Engineer: The target is phosphoribosyl-ATP pyrophosphatase from Mycobacterium bovis: MQQSLAVKTFEDLFAELGDRARTRPADSTTVAALDGGVHALGKKLLEEAGEVWLAAEHESNDALAEEISQLLYWTQVLMISRGLSLDDVYRKL

The starting nanobody, numbered sequentially along its chain, is: QLQLVESGGGLVQAGGSMRLSCAASRNIDGFAVGWHRQAPGKQRELVAKIVGTVITYADSVKGRFTISRDNTKNTVYLQMNSLKVEDTAVYYCAAQIGDGQPLYWGQGTQVTVSS

Backbone model:
Amino acid sequence: MQQSLAVKTFEDLFAELGDRARTRPADSTTVAALDGGVHALGKKLLEEAGEVWLAAEHESNDALAEEISQLLYWTQVLMISRGLSLDDVYRKL
Amino acid sequence: QLQLVESGGGLVQAGGSMRLSCAASRNIDGFAVGWHRQAPGKQRELVAKIVGTVITYADSVKGRFTISRDNTKNTVYLQMNSLKVEDTAVYYCAAQIGDGQPLYWGQGTQVTVSS
Repeated sequence: MQQSLAVKTFEDLFAELGDRARTRPADSTTVAALDGGVHALGKKLLEEAGEVWLAAEHESNDALAEEISQLLYWTQVLMISRGLSLDDVYRKL
Repeated sequence: QLQLVESGGGLVQAGGSMRLSCAASRNIDGFAVGWHRQAPGKQRELVAKIVGTVITYADSVKGRFTISRDNTKNTVYLQMNSLKVEDTAVYYCAAQIGDGQPLYWGQGTQVTVSS
């Protein structure tokens, strides 16, 4: 029974990031990203999408999964920046 | 995969200075970055980190060490001044994509401060 057996889900991460946005710890990357504004968030999202593309073309499945997880992180920061809930997005699937 | 490679370590006399470098294999702009160290028989401890504009130092190094980053070179630096024997340790570069994400570690570089 180790924390390595617990798989963090998209929903778990969103809750964690939402808590960081609300409590605003000084050493939070999420707070720093939110304070940087939506323009910077948009640029970062595109950068990570590019890394996903390159990994899909040229790298291992592990590297690709890593890049996808990074894109998901930045997607969630963008959702939080605009006050979107998970349901707001899921209803569009 | 993000890879981190430290350099710049070695032997230095107490009172001396040394600069460590950490090269990242990709763009790390927006990542939390930092340096940790582990002395023989001790637990790894935070030395310094940068999160956004916030810089944090361990009390034992404040005023002597300076962390910085150059995003155009994907490199993190640790300038160490007024070195003491107790600063002897393996220094590890660390980076974190964001909150709730795993830390990536370099292999470490040895710093030995002789009296």

Analyst: Every structure and every change in binding here is a prediction, not a measurement.

Engineer: Round 1 makes A32→G, G98→F, G100→D and Q101→W in the binder. A32 grazes target T29, G98 grazes T29 and Y73, G100's backbone hydrogen-bonds to K8 and E16, and Q101 rests on Y73. How does the variant compare with the start?

Analyst: It probably outperforms it, and becomes the parent. F98 settles against target L13, E16, L17, R20 and Y73, W101 covers Q70 and Y73, and D100 forms a salt bridge with K8, though near the like-charged E16. The rings plausibly bury helix surface, but no substitution earns sole credit.

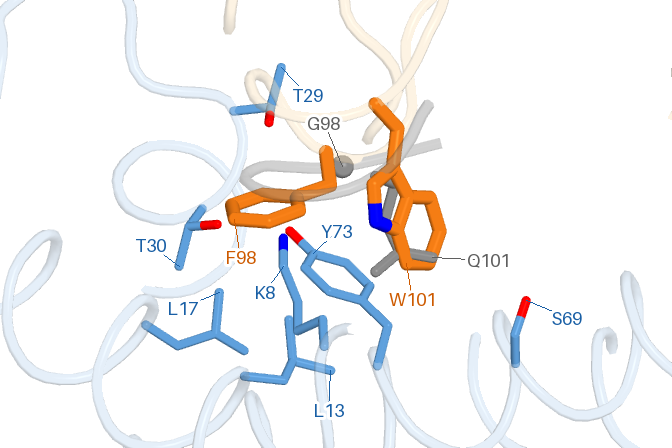
G98→F and Q101→W near target L13, L17 and Y73, with old side chains gray, new ones orange and target residues blue. Each close-up shows one of several predicted models, with close polar atoms joined by dashes; the description keeps to bonds found in a majority of the models.

Engineer: Round 2 tries G32→H and V51→L. Binder G32 skims target T29, while V51 lies against D27 and T29. True or false: these strengthen binding.

Analyst: False; predicted binding gets far weaker. No reliable pose emerges, so contacts cannot explain it, though larger side chains may crowd the region around target T29.

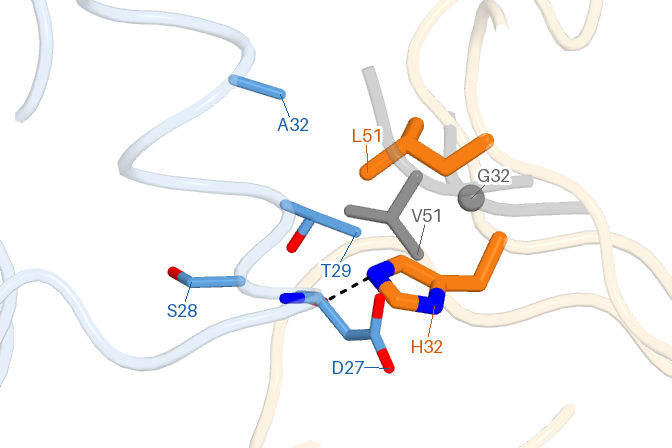
V51→L and G32→H near target D27, S28 and T29.

Engineer: Round 3 brings D99→W and D100→N. Binder D99 pairs with target R20 and hydrogen-bonds to S28 and T29; D100 pairs with K8. Stronger or weaker candidate?

Analyst: Far weaker, it seems. W99 hydrogen-bonds to target E16 instead, and N100 hardly reaches K8. A bulky indole probably fits poorly where a small polar group bonded to S28 and T29.

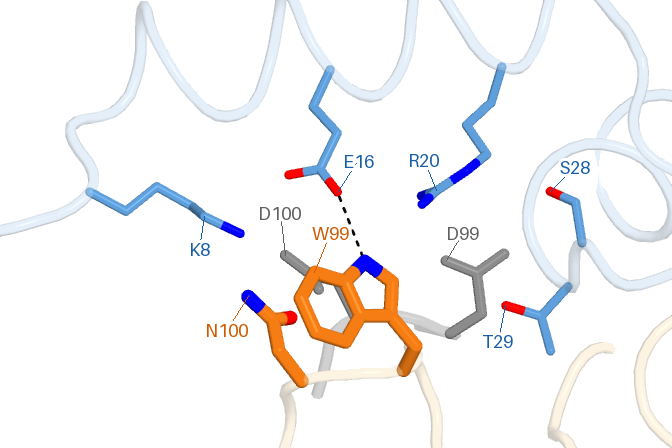
D99→W and D100→N near target K8, E16 and R20.

Engineer: Round 4 has N27→Y and Y104→K. Binder N27 hydrogen-bonds to target K44 and E47, and Y104 to E66 and Q70. Better or worse than the parent?

Analyst: Neither; the prediction is about the same, so the parent stays. Y27 leans on target K43 and E47, and K104 forms a salt bridge with E66, perhaps trading contacts of similar worth.

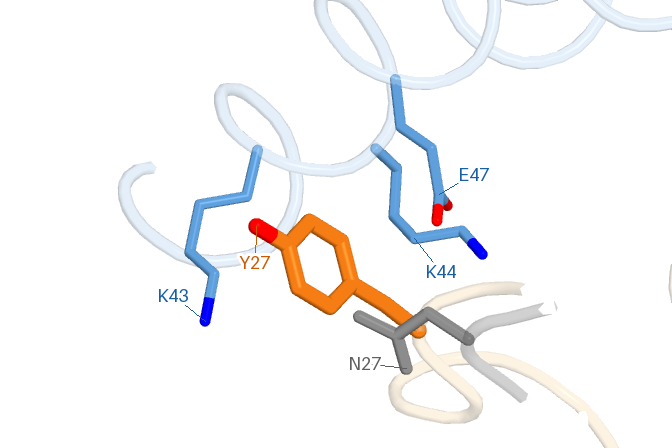
N27→Y near target K43, K44 and E47.

Engineer: Round 5 combines V54→I, Q96→S, I97→V and F98→G. Binder V54 brushes target A26, Q96 meets T29, I97 lies on Q70, Y73 and W74, and F98 covers the patch around L13 and L17. Worth pursuing?

Analyst: No, it is predicted to bind far worse. G98 makes only a backbone hydrogen bond to target T29, S96 scarcely reaches T29, and V97 loses Q70. Several packing losses may add up here.

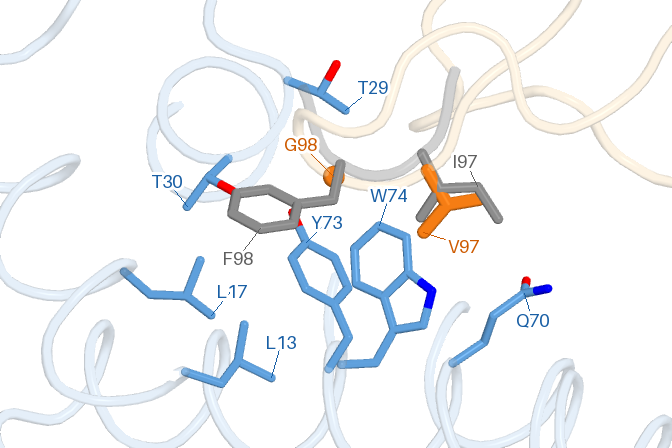
F98→G and I97→V near target L13, L17, Y73 and W74.

Engineer: Round 6 makes G30→F and F31→W in CDR1. G30 just reaches target W74, and F31 rests against K44 and W74. How does this compare with the parent?

Analyst: It probably outperforms it, and both substitutions carry forward. F30 spreads over target A32, A33, G36, A40, K44 and W74, while W31 makes only glancing contact. Small alanines and glycine likely leave room for a ring, suggesting F30 contributes more, though it is not isolated.

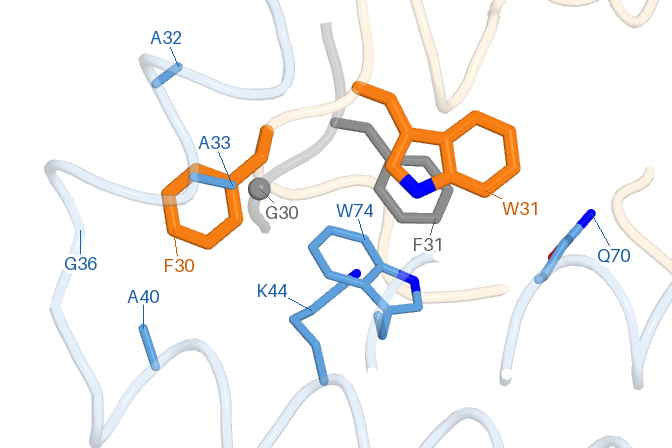
G30→F and F31→W near target A33, G36, A40 and W74.

Engineer: Round 7 tries F30→G, F98→G, D100→G and W101→R. Binder F30 covers that alanine-rich patch, F98 the target's L13 and L17, and W101 its L13, S69, Q70 and Y73; D100 pairs with K8. True or false: binding strengthens.

Analyst: False; modelled binding is far weaker. The glycines keep only light or backbone contacts, although R101 still lies along target L13, S69 and Y73. Removing so much aromatic surface is the likely cost.

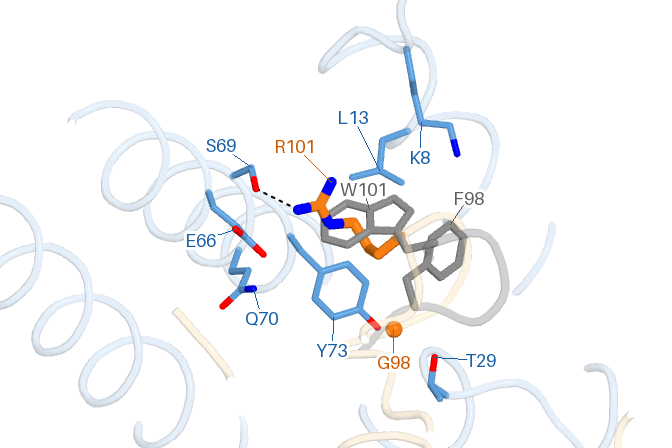
W101→R and F98→G near target L13, S69 and Y73.

Engineer: Round 8 brings R26→K and G32→T. Binder R26 forms salt bridges with target E48 and E67; G32 skims T29. Stronger or weaker?

Analyst: Neither; it seems equivalent, and the parent stays. K26 keeps both bridges, and T32 remains marginal to the interface. Either positive side chain apparently suits this acidic patch.

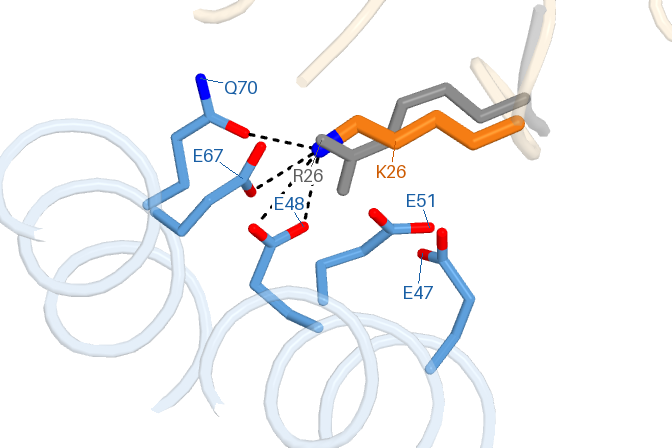
R26→K near target E48, E51 and E67.

Engineer: Round 9 takes just F30→G and W101→R, whose rings sit around target A33 and Y73 respectively. Better or worse than the parent?

Analyst: Far worse, by prediction. G30 merely brushes target K44 and W74, and R101 finds no lasting contact. Binder F98 and D100 cannot compensate, so at least one replaced ring probably matters greatly.

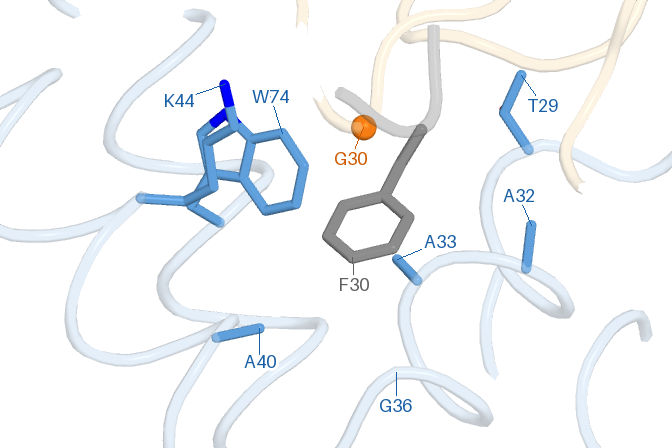
F30→G near target A33, G36, A40 and W74.

Engineer: Round 10 combines F30→G, W31→F, F98→G and W101→R. Binder W31 grazes target T29, K44, Q70 and W74; the other rings cover the patches around A33, L17 and Y73. Worth pursuing?

Analyst: No, expected binding is far worse. R101 reaches target S69, Q70 and Y73, but G30 and F31 touch little, and G98 offers only a backbone bond to T29. Lost aromatic packing again seems responsible.

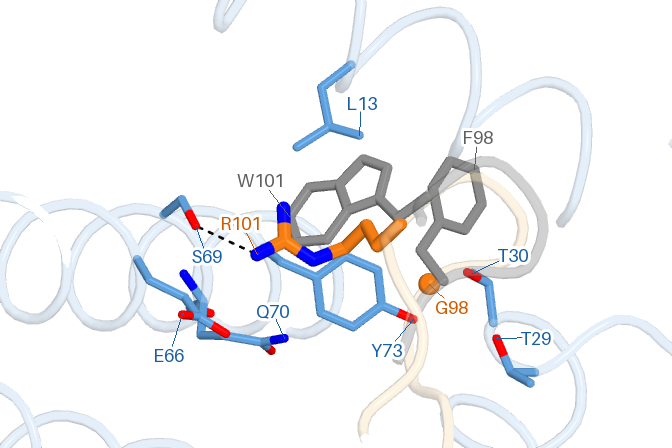
F98→G and W101→R near target L13, S69, Q70 and Y73.

Engineer: Round 11 makes F30→I and D99→E. Binder F30 spans the target's alanine-rich patch, K44 and W74; D99 engages R20 and T29. How does it compare?

Analyst: It probably underperforms the parent. I30 retains only target K44 and W74, whereas E99 keeps the R20 bridge and adds hydrogen bonds. That points to branched isoleucine lacking the ring's reach, without clearing E99.

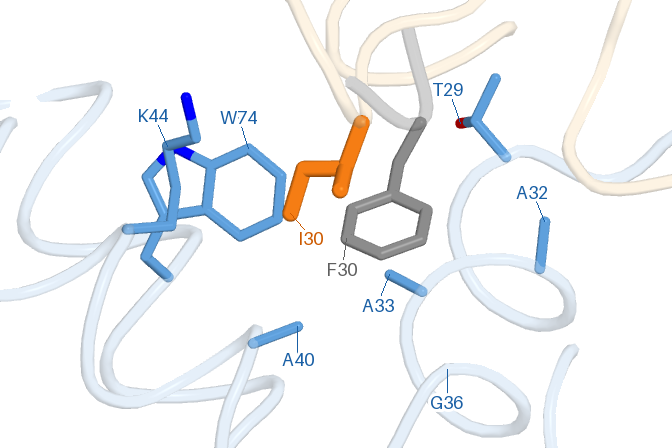
F30→I near target A32, A33, K44 and W74.

Engineer: Round 12 tries W31→L and D99→N. Binder W31 lightly touches the area around target W74; D99 pairs with R20 and bonds to T29. True or false: these strengthen binding.

Analyst: False; computed binding is essentially unchanged, and the parent stays. L31 remains peripheral, and N99 hydrogen-bonds to target D27 and T29. Binder D100 takes over the R20 bridge, which may make the charge at 99 dispensable.

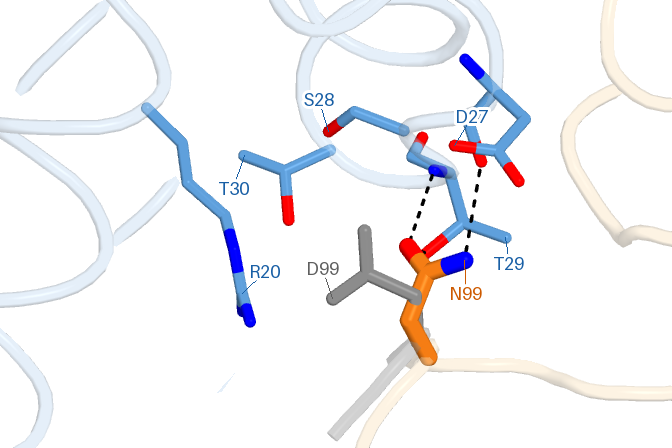
D99→N near target R20, D27 and T29.

Engineer: Round 13 brings I97→V and F98→G. Binder I97 rests on target Q70, Y73 and W74, and F98 on L13, E16, L17, R20 and Y73. Stronger or weaker?

Analyst: Neither; it seems equivalent and is not kept. V97 preserves its packing, but G98 touches almost nothing, so contacts do not explain the tolerance. Round 5's drop may have involved its other substitutions, or a parent still lacking F30 and W31.

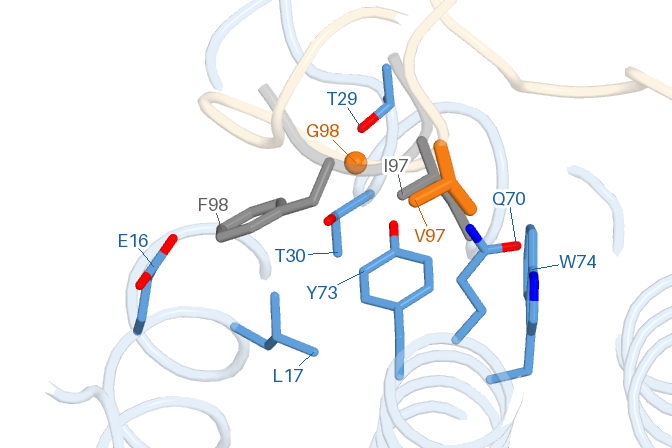
I97→V and F98→G near target L17, Q70, Y73 and W74.

Engineer: Round 14 has R26→F and Q96→Y. Binder R26 bridges target E48 and E67, and Q96 grazes T29. Better or worse than the parent?

Analyst: Far worse in the prediction, with no trustworthy pose to inspect. Phenylalanine cannot pair with the glutamates, and tyrosine might crowd target T29; either could be responsible.

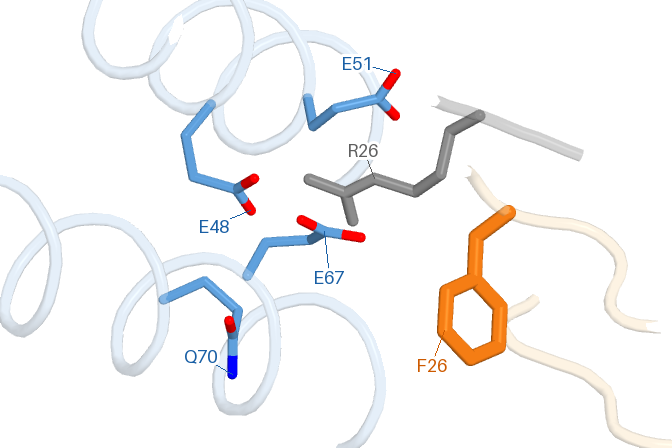
R26→F near target E48, E51 and E67.

Engineer: Round 15 combines W31→L and V54→T. Binder W31 skims target T29, K44, Q70 and W74, and V54 sits against A26. Worth pursuing?

Analyst: No, it is predicted to bind slightly worse. L31 stays peripheral, T54 only brushes target A26 and D27, and binder F30 loses some packing. Since round 12 tolerated L31, the more polar threonine is the likelier cause.

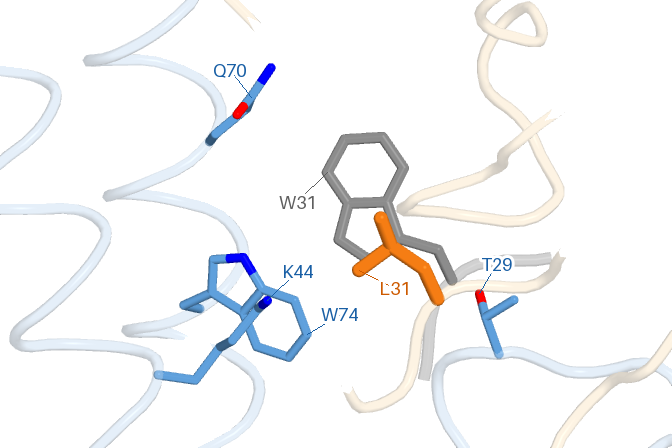
W31→L near target T29, K44 and W74.

Engineer: Round 16 makes I97→V and D100→N. Binder I97 lies on target Q70, Y73 and W74; D100 pairs with K8 but sits near E16. How does it compare?

Analyst: It probably outperforms the parent slightly, and replaces it. V97 keeps the same contacts, while N100 gives up the salt bridge and hydrogen-bonds to target E16. Relieving charge repulsion may help, though neither substitution is tested alone.

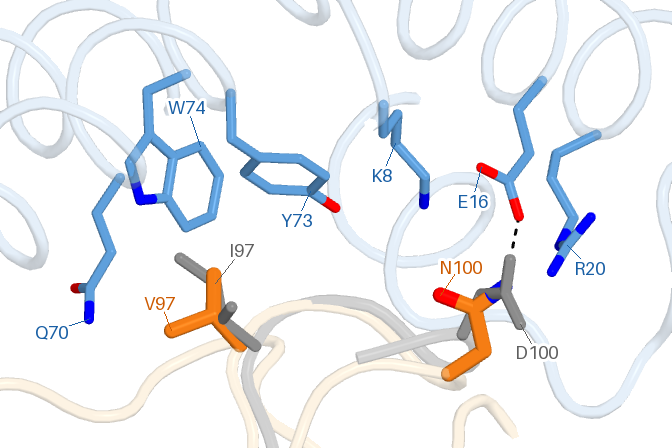
I97→V and D100→N near target K8, E16, Y73 and W74.

Engineer: Which design is best overall?

Analyst: The round 16 variant, predicted to bind far better than the start, with a confidently modelled interface. It carries G30→F, F31→W, A32→G, I97→V, G98→F, G100→N and Q101→W: QLQLVESGGGLVQAGGSMRLSCAASRNIDFWGVGWHRQAPGKQRELVAKIVGTVITYADSVKGRFTISRDNTKNTVYLQMNSLKVEDTAVYYCAAQVFDNWPLYWGQGTQVTVSS

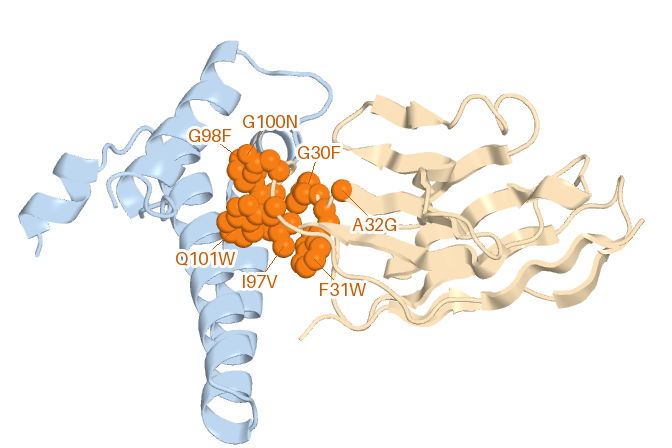
The final complex, with the target pale blue, the binder pale orange and side chains that differ from the start as orange spheres.

Engineer: What does this target want from a binder?

Analyst: The predictions favor aromatic rings on its helices: binder F30 over the small residues around target A33 and G36, and W101 against L13 and Y73. Binder F98 packs broadly too, but appears dispensable when those rings are present.

Around them, they favor arginine or lysine at binder 26 for target E48 and E67, valine or isoleucine at 97 for Y73 and W74, and aspartate or asparagine at 99 beside T29. A neutral amide at 100, facing target E16, may add a little.

They disfavor removing the rings at binder 30 and 101 together, and variants with added bulk at 32 and 51, tryptophan at 99, or aromatics at 26 and 96. Because the substitutions come in groups, each single-position preference remains an inference.